A tryptophan on a helix of the colicin immunity protein from Enterobacterales marked the binding site, forming a hydrophobic patch with a nearby phenylalanine amid charged and polar side chains.

The target sequence: MSIYLKDYIDSFIEKKITADEFADSYMSKWKCERDGNLLEKDEDHLSELLSSTFCLADMYNPDDDREEYELNEDQLRDGINKLVLDYLTKK

The starting minibinder, 93 residues long: GRIYDMLFERGENRVLVRINVTEGRLEVNAFAKADGRYTEESYDVEIKSEEELKEAIKEAVELAREFAREELGEDAEEDPSAEAILEELEEEN

The predicted pose of the binder on its target:
């Protein structure tokens, strides 16, 4: 049950935490839940949101040497917000 | 539906593979961050029987390992989830 990861995503979208705080911490939390076999208990659409968010977090780069595929804070938040909206509309 | 996730790593390089099983269909998405680039690959397969589903999942796991080896190199850290998926398929007999 990965409601903790979902709550963490919501905190980032709501600007309660910064991208610097969010990106590496989210990836670590995702790996911890994988290692504890918690991810396999998630519903399909939630599981897709959580793993796709992992990929976006991995592309976050706060510095000005970003490659074209890499994301600044606003781009990361926008991308994750789109994933959350897609999740909320899939019923 | 059911989703399987596999993560392969070497340093800061990563491959994540998602296998999504829905009614009559298996979809595979692979996401690779390696060597200053980001790559996505995907395919899907129509599934007409439980036997076809088991073979498709097995093939997807093997293709994920091959893709990760190609992107990350022979000594990339393999996610134990790949073997766990294969073991689950055998236990359903």
């Amino acid at each position: 049950m990965s409601i903790y990861l979902k709550d963490y995503i919501d905190s980032f979208i709501e600007k309660k935490i910064t991208a610097d705080e969010f990106a590496d911490s989210y990836m670590s939390k995702w790996k911890c839940e994988r290692d504890g076999n918690l991810l396999e208990k998630d519903e399909d659409h939630l599981s897709e949101l959580l793993s796709s968010t992992f990929c976006l977090a991995d592309m976050y780069n706060p510095d000005d040497d970003r490659e074209e595929y890499e994301l600044n804070e606003d781009q990361l938040r926008d991308g994750i917000n789109k994933l959350v909206l897609d999740y909320l509309t899939k019923k | 539906g059911r989703i399987y996730d596999m993560l392969f790593e070497r340093g800061e390089n990563r491959v994540l593979v998602r296998i999504n099983v829905t009614e009559g269909r298996l979809e595979v998405n692979a996401f690779a961050k390696a060597d200053g680039r980001y790559t996505e690959e995907s395919y899907d397969v129509e599934i007409k029987s439980e036997e076809e589903l088991k073979e498709a999942i097995k093939e997807a796991v093997e293709l994920a390992r091959e893709f990760a080896r190609e992107e990350l190199g022979e000594d990339a850290e393999e996610d134990p989830s790949a073997e766990a998926i294969l073991e689950e398929l055998e236990e359903e007999n």

All structures and effects on binding described here came from computation, and none was measured.

The binder presented a four-stranded sheet to the target. Its Leu7 and Leu16 covered the aromatic pair, target Trp30 and Phe54. Around them, binder Glu9 formed a salt bridge with target Lys31, while binder Arg14 and Lys33 both paired with target Asp58. This sequence served as the first working design.

## Design 1: Arg18→Lys + Arg37→Phe + Tyr38→Trp

Binder Arg18, on the second strand, lay against target Glu48 and hydrogen-bonded to Ser51 and Ser52. On the fourth strand, Arg37 grazed target Tyr69, and Tyr38 rested on target Met59 and Tyr69. The design scored below the start. Lys18 kept only target Ser51, and although Trp38 added target Cys55, binder Asp5 lost its hydrogen bond to target Ser47. Lysine's single amine may have been a poor substitute for the branched guanidinium group.

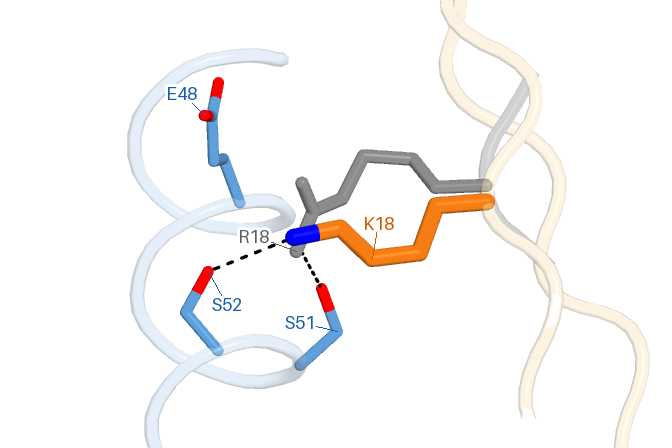
Arg18→Lys near target Glu48, Ser51 and Ser52, with the old side chain gray, the new one orange and target residues blue. The close-ups each come from a single predicted structure, whose polar contacts are dashed; the description keeps to bonds found in a majority of the models.

## Design 2: Arg18→Tyr + Gly36→Ser

The same serine-binding arginine became aromatic, and binder Gly36, a loop residue skimming target Glu67 and Tyr69, acquired a side chain. Predicted affinity was far lower, and the complex could not be modelled reliably. A rigid ring probably could not reproduce arginine's hydrogen bonds, though the loop may also have needed glycine's flexibility.

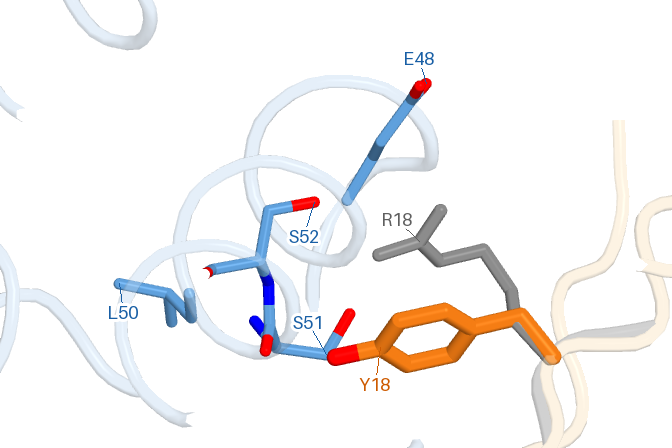
Arg18→Tyr, superimposed on the earlier pose, beside target Glu48, Ser51 and Ser52.

## Design 3: Ile3→Val + Arg18→Leu

Binder Ile3, on the first strand, touched target Asp44, Ser47 and Glu48, sharing the last with binder Arg18. Shortening both residues was predicted to diminish binding. Neither still reached target Glu48, and Leu18 met target Ser51 without a hydrogen bond. Smaller hydrocarbon side chains apparently offered this polar stretch too little.

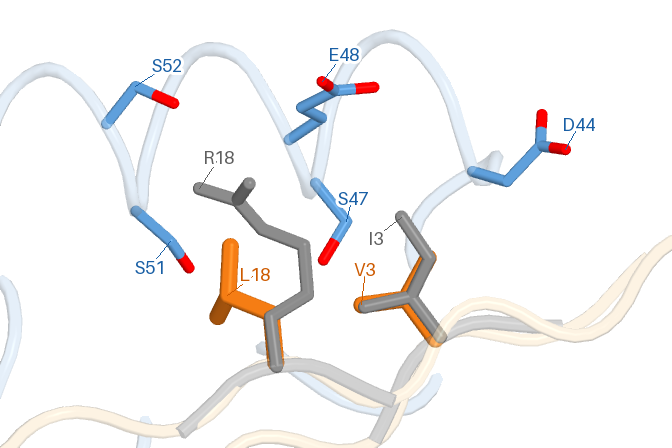
Ile3→Val + Arg18→Leu against target Asp44, Ser47, Glu48, Ser51 and Ser52.

## Design 4: Gly1→Arg + Glu9→Gln + Arg18→His

The backbone of binder Gly1 had hydrogen-bonded to target Asp44, while Glu9 held target Lys31 and Arg18 bridged the two target serines. This combination ranked far lower and yielded no dependable binding geometry. Neutralizing a salt-bridge partner and shortening the donor at position 18 were both plausible causes.

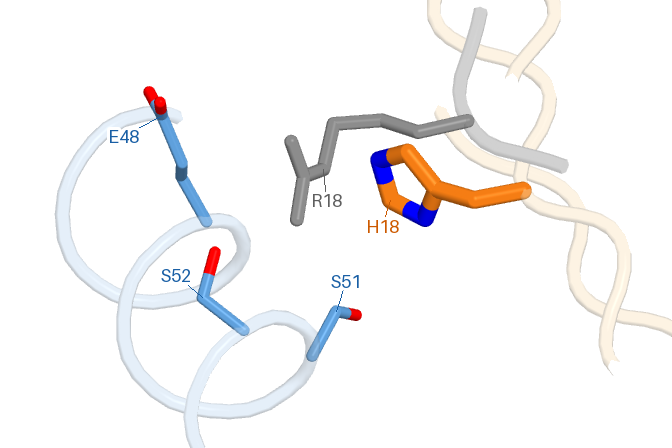
Arg18→His beside target Glu48, Ser51 and Ser52.

## Design 5: Arg14→Met + Leu16→Trp + Lys33→Arg

Binder Leu16 sat centrally, among target Trp30, Ser51, Phe54 and Cys55. Besides pairing with target Asp58, binder Arg14 lay along target Met27 and Phe54, and binder Lys33 touched target Tyr69. The result was greatly inferior by the score, with its placement uncertain. Methionine could not keep a salt bridge, and tryptophan may have crowded the center.

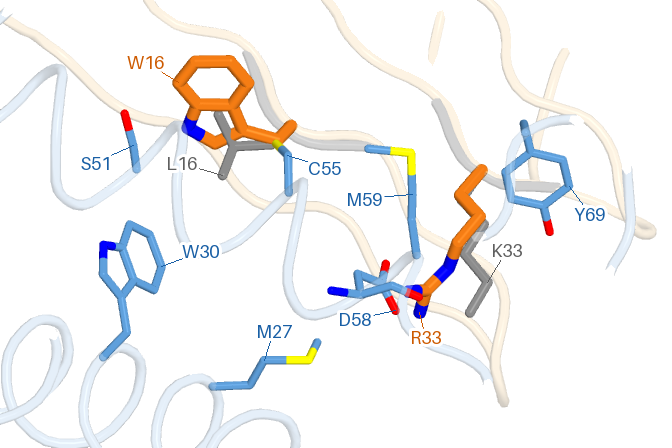
Leu16→Trp + Lys33→Arg, overlaid on the earlier pose, with target Trp30, Cys55, Asp58 and Tyr69.

## Design 6: Leu7→Phe + Arg18→Glu

Binder Leu7 contacted target Trp30, Lys31 and Phe54, and binder Arg18 ran alongside target Glu48. With both replaced, the design scored far below the start, and no trustworthy complex emerged. Glutamate may have been repelled by target Glu48, although the bulkier residue at position 7 could also have contributed.

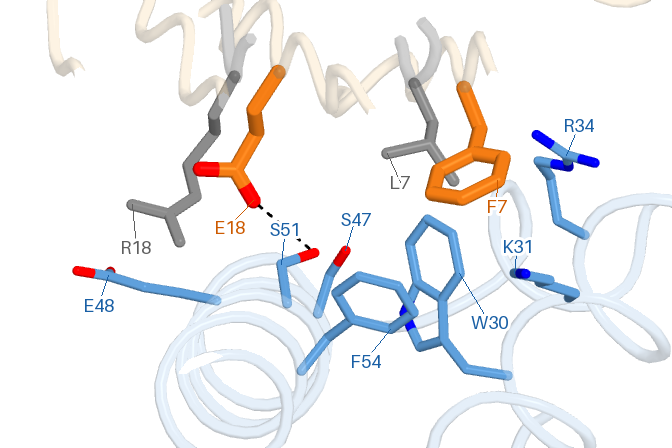
Leu7→Phe + Arg18→Glu among target Trp30, Lys31, Glu48, Ser51 and Phe54.

## Design 7: Glu9→Asp + Leu16→Gln + Tyr38→Phe

These replacements shortened the partner of target Lys31, made the central leucine polar, and removed the hydroxyl from the ring touching target Met59 and Tyr69. Predicted affinity was much lower, and the contacts could not be assigned. Burying an amide against the target's aromatic patch was one likely cost.

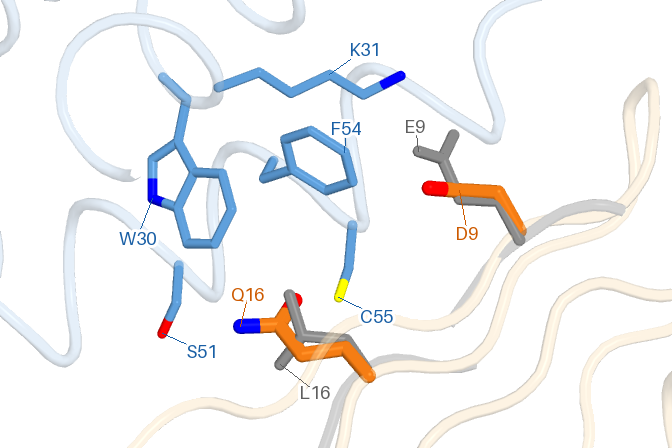
Glu9→Asp + Leu16→Gln, placed on the earlier pose, near target Trp30, Lys31 and Phe54.

## Design 8: Glu9→Asp + Leu16→Ile + Tyr38→Phe

Two replacements recurred, but binder position 16, facing target Trp30 and Phe54, now stayed hydrophobic. The design ranked far lower than the start, again without a reliable orientation. Polarity at position 16 therefore could not explain both results. Either leucine's shape mattered, or one or both shared replacements were costly.

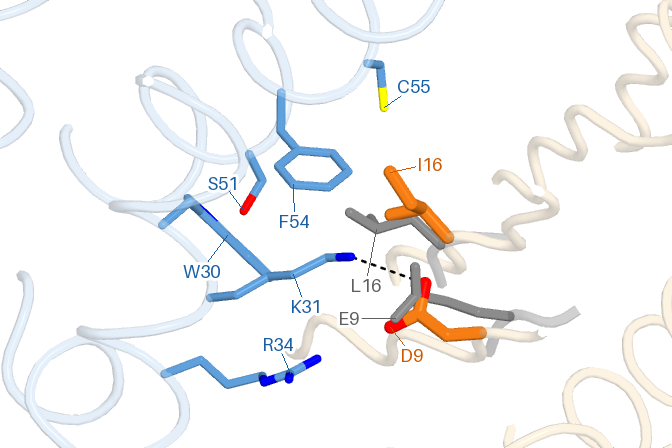
Glu9→Asp + Leu16→Ile near target Trp30, Lys31, Phe54 and Cys55.

## Design 9: Glu9→Lys + Arg14→Lys + Asp79→Leu

Binder Glu9, Arg14 and the loop residue Asp79 formed salt bridges with target Lys31, Asp58 and Arg34, respectively. Replacing them was predicted to diminish binding sharply, and the binder found no convincing position. Lost charge complementarity was the likely reason, since one acid became a base and another became uncharged.

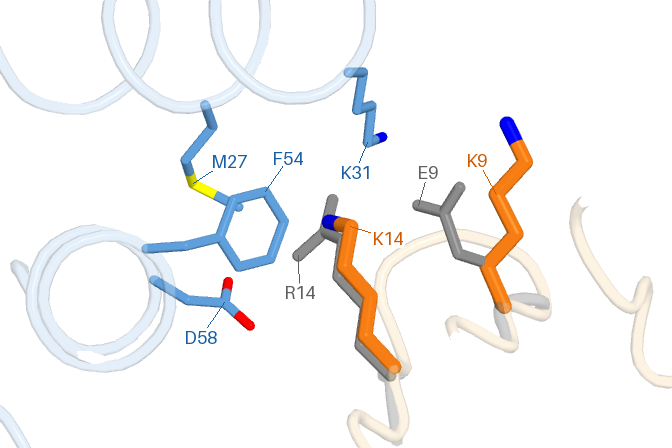
Glu9→Lys + Arg14→Lys, superimposed on the earlier pose, with target Met27, Lys31, Phe54 and Asp58.

## Design 10: Lys33→Ala + Asp79→Glu

Binder Lys33, on the third strand, engaged both the carboxylate and backbone of target Asp58, while binder Asp79 paired with target Arg34. The variant scored far below the start, which remained the working design, and its interface was unresolved. Because glutamate preserved the loop's charge, truncating the lysine seemed the likelier cause, though it was not tested alone.

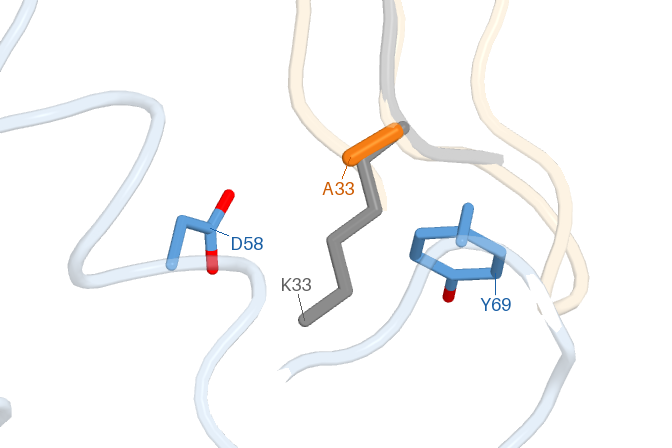
Lys33→Ala, overlaid on the earlier pose, beside target Asp58 and Tyr69.

## Design 11: Ile3→Asn + Asp5→Phe

On the first strand, binder Ile3 leaned on target Asp44, Ser47 and Glu48, whereas binder Asp5 touched target Trp30 and hydrogen-bonded to Ser47. Predicted affinity was higher, and this became the working design.

Asn3 made a backbone-to-backbone hydrogen bond with target Glu40 and also bonded to target Ser47 and the Asp42 backbone. Phe5 settled against target Trp30, Leu39 and Ser51. Binder Arg18 gained hydrogen bonds to target Ser47 and the Asp44 backbone, although binder Leu7 and Leu16 lost some packing. Together, the replacements appeared to match the surface better, putting an amide beside exposed backbone and a ring beside hydrophobic side chains.

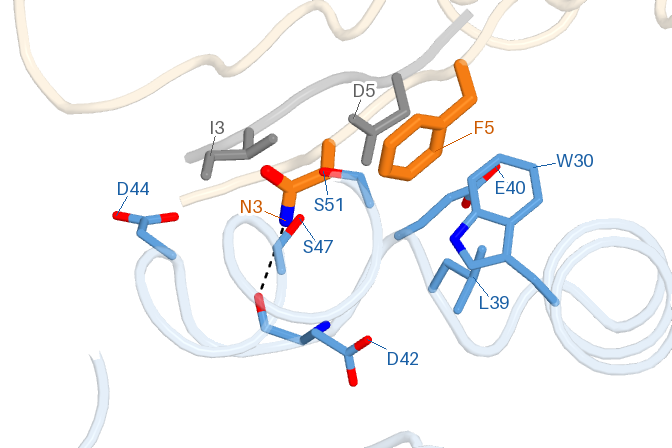
Ile3→Asn + Asp5→Phe with target Trp30, Leu39, Glu40, Asp42 and Ser47.

## Design 12: Arg2→Met + Ser81→Gln

In the new working design, binder Arg2 only brushed target Glu40, and Ser81, on the binder's second helix, had no persistent contact. The pair of replacements ranked higher and was kept. Met2 lay against target Glu40, while Gln81 just reached target Arg34 and Glu40. Binder Phe5 gained packing and a backbone hydrogen bond with target Arg34, and binder Asp79 no longer sat near the like-charged target Asp35. A closer fit of the first strand may have accounted for the gain.

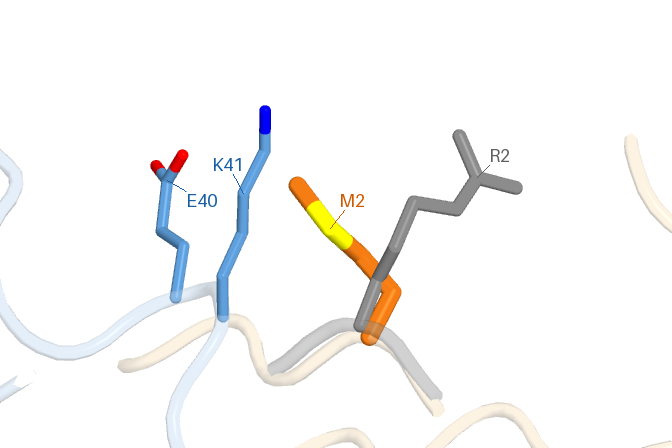
Arg2→Met beside target Glu40 and Lys41.

## Design 13: Asn3→Trp + Glu9→Lys + Arg18→Ser

Binder Asn3 and Arg18 now both bonded to target Ser47 and nearby backbone, and binder Glu9 still paired with target Lys31. By the score, the variant was far inferior to the working design, and no credible complex was obtained. It probably dismantled the hydrogen-bond network while setting two lysines against each other.

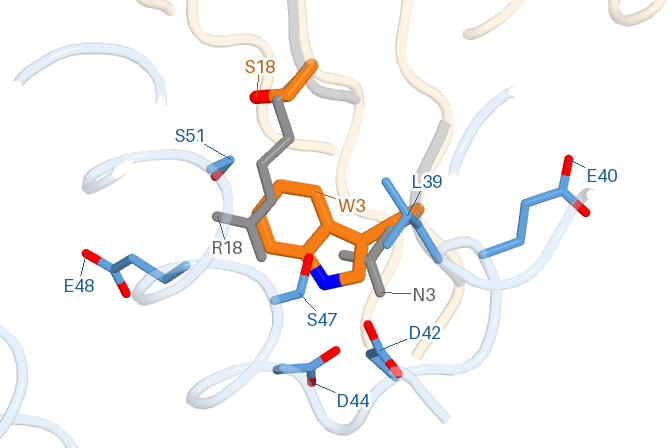
Asn3→Trp + Arg18→Ser, placed on the earlier pose, near target Glu40, Asp42, Asp44 and Ser47.

## Design 14: Phe31→Tyr + Tyr38→Val + Glu92→Leu

Binder Phe31, on the third strand, touched target Cys55, and Tyr38 covered target Met59 and Tyr69. Binder Glu92 had no lasting contact. The replacements were predicted to boost binding and were carried forward. Tyr31 retained target Cys55 and added packing and a hydrogen bond with target Asp58, while the smaller Val38 kept both partners. The new hydroxyl offered the simplest explanation, but its effect was not isolated.

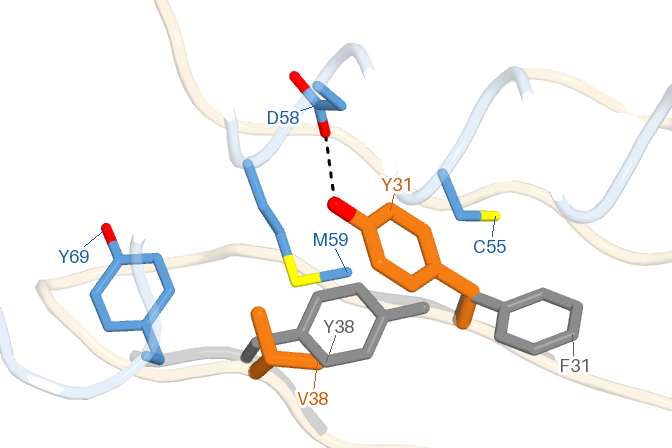
Phe31→Tyr + Tyr38→Val against target Cys55, Asp58, Met59 and Tyr69.

## Design 15: Arg37→Gly + Glu77→Pro + Glu87→Arg

Binder Arg37 made only glancing contact with target Tyr69, and neither Glu77, in a binder loop, nor Glu87, on its second helix, steadily met the target. This variant scored above the working design and succeeded it. The contacts were essentially unchanged and did not explain the gain. Altered backbone preferences may have played a part.

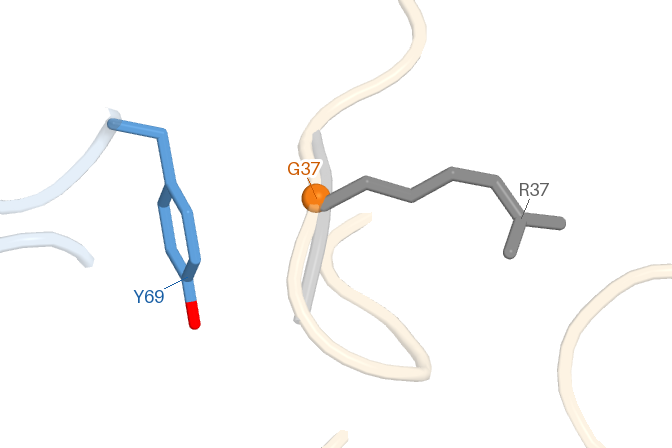
Arg37→Gly beside target Tyr69.

## Design 16: Asn3→Val + Phe5→Tyr + Lys33→Asn

Binder Asn3 bonded to the target loop at Glu40 and Asp42, Phe5 nestled by target Trp30 and Leu39, and Lys33 paired with target Asp58. Predicted affinity was far lower, and the replacements were dropped. Val3 lost the asparagine's hydrogen bonds, and binder Met2 lost its hold on target Glu40 and Lys41. Asn33 still hydrogen-bonded to target Asp58, but without the salt bridge or the contact with target Tyr69. Tyr5 kept its packing and added bonds to target Ser47, apparently too little to compensate.

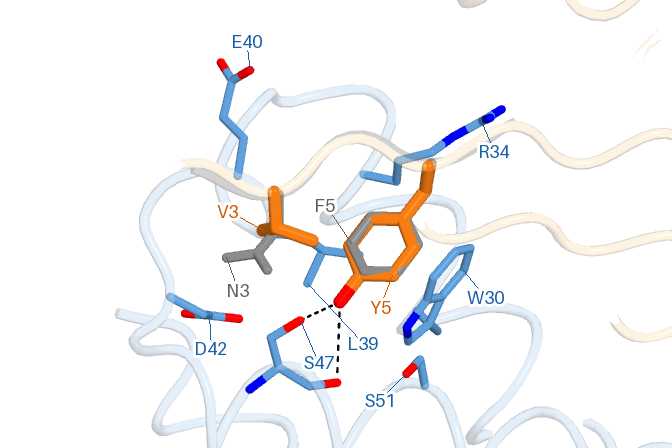
Asn3→Val + Phe5→Tyr with target Trp30, Leu39, Glu40, Asp42 and Ser47.

## What the target asked of a binder

Design 15 was the best overall. It combined the replacements of designs 11, 12, 14 and 15, had a confidently predicted interface, and ranked far higher than the start.

Its sequence: GMNYFMLFERGENRVLVRINVTEGRLEVNAYAKADGGVTEESYDVEIKSEEELKEAIKEAVELAREFAREELGEDAPEDPQAEAILRELEELN

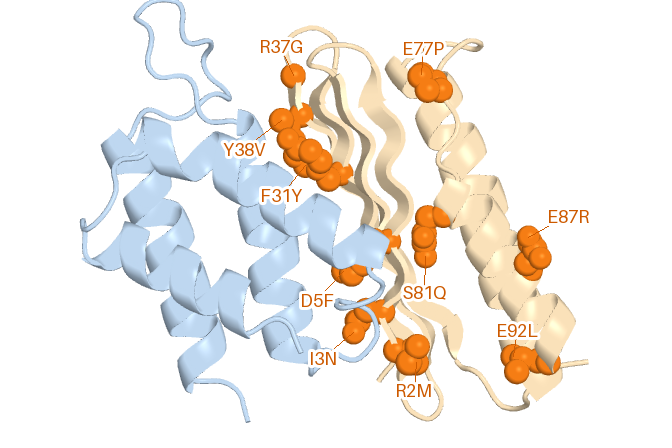
The final complex, with the target pale blue, the binder pale orange and side chains that differ from the start as orange spheres.

The predictions favored a hydrophobic center, with binder Phe5, Leu7 and Leu16 covering target Trp30, Leu39 and Phe54. On one side, they favored hydrogen-bonding side chains, binder Asn3 and Arg18, directed at target Ser47 and nearby backbone, with binder Met2 along the target loop. On the other, target Asp58 was best served by the positive charges of binder Arg14 and Lys33 and the hydroxyl of Tyr31. Acids at binder positions 9 and 79 complemented target Lys31 and Arg34, and valine sufficed at position 38.

The predictions disfavored every design that replaced binder Glu9, Leu16, Arg18 or Lys33, even conservatively. Because replacements always came in groups, these were warnings about each position and fell short of proof. The higher-ranking designs kept the salt bridges and central leucines while adding packing and hydrogen bonds around them.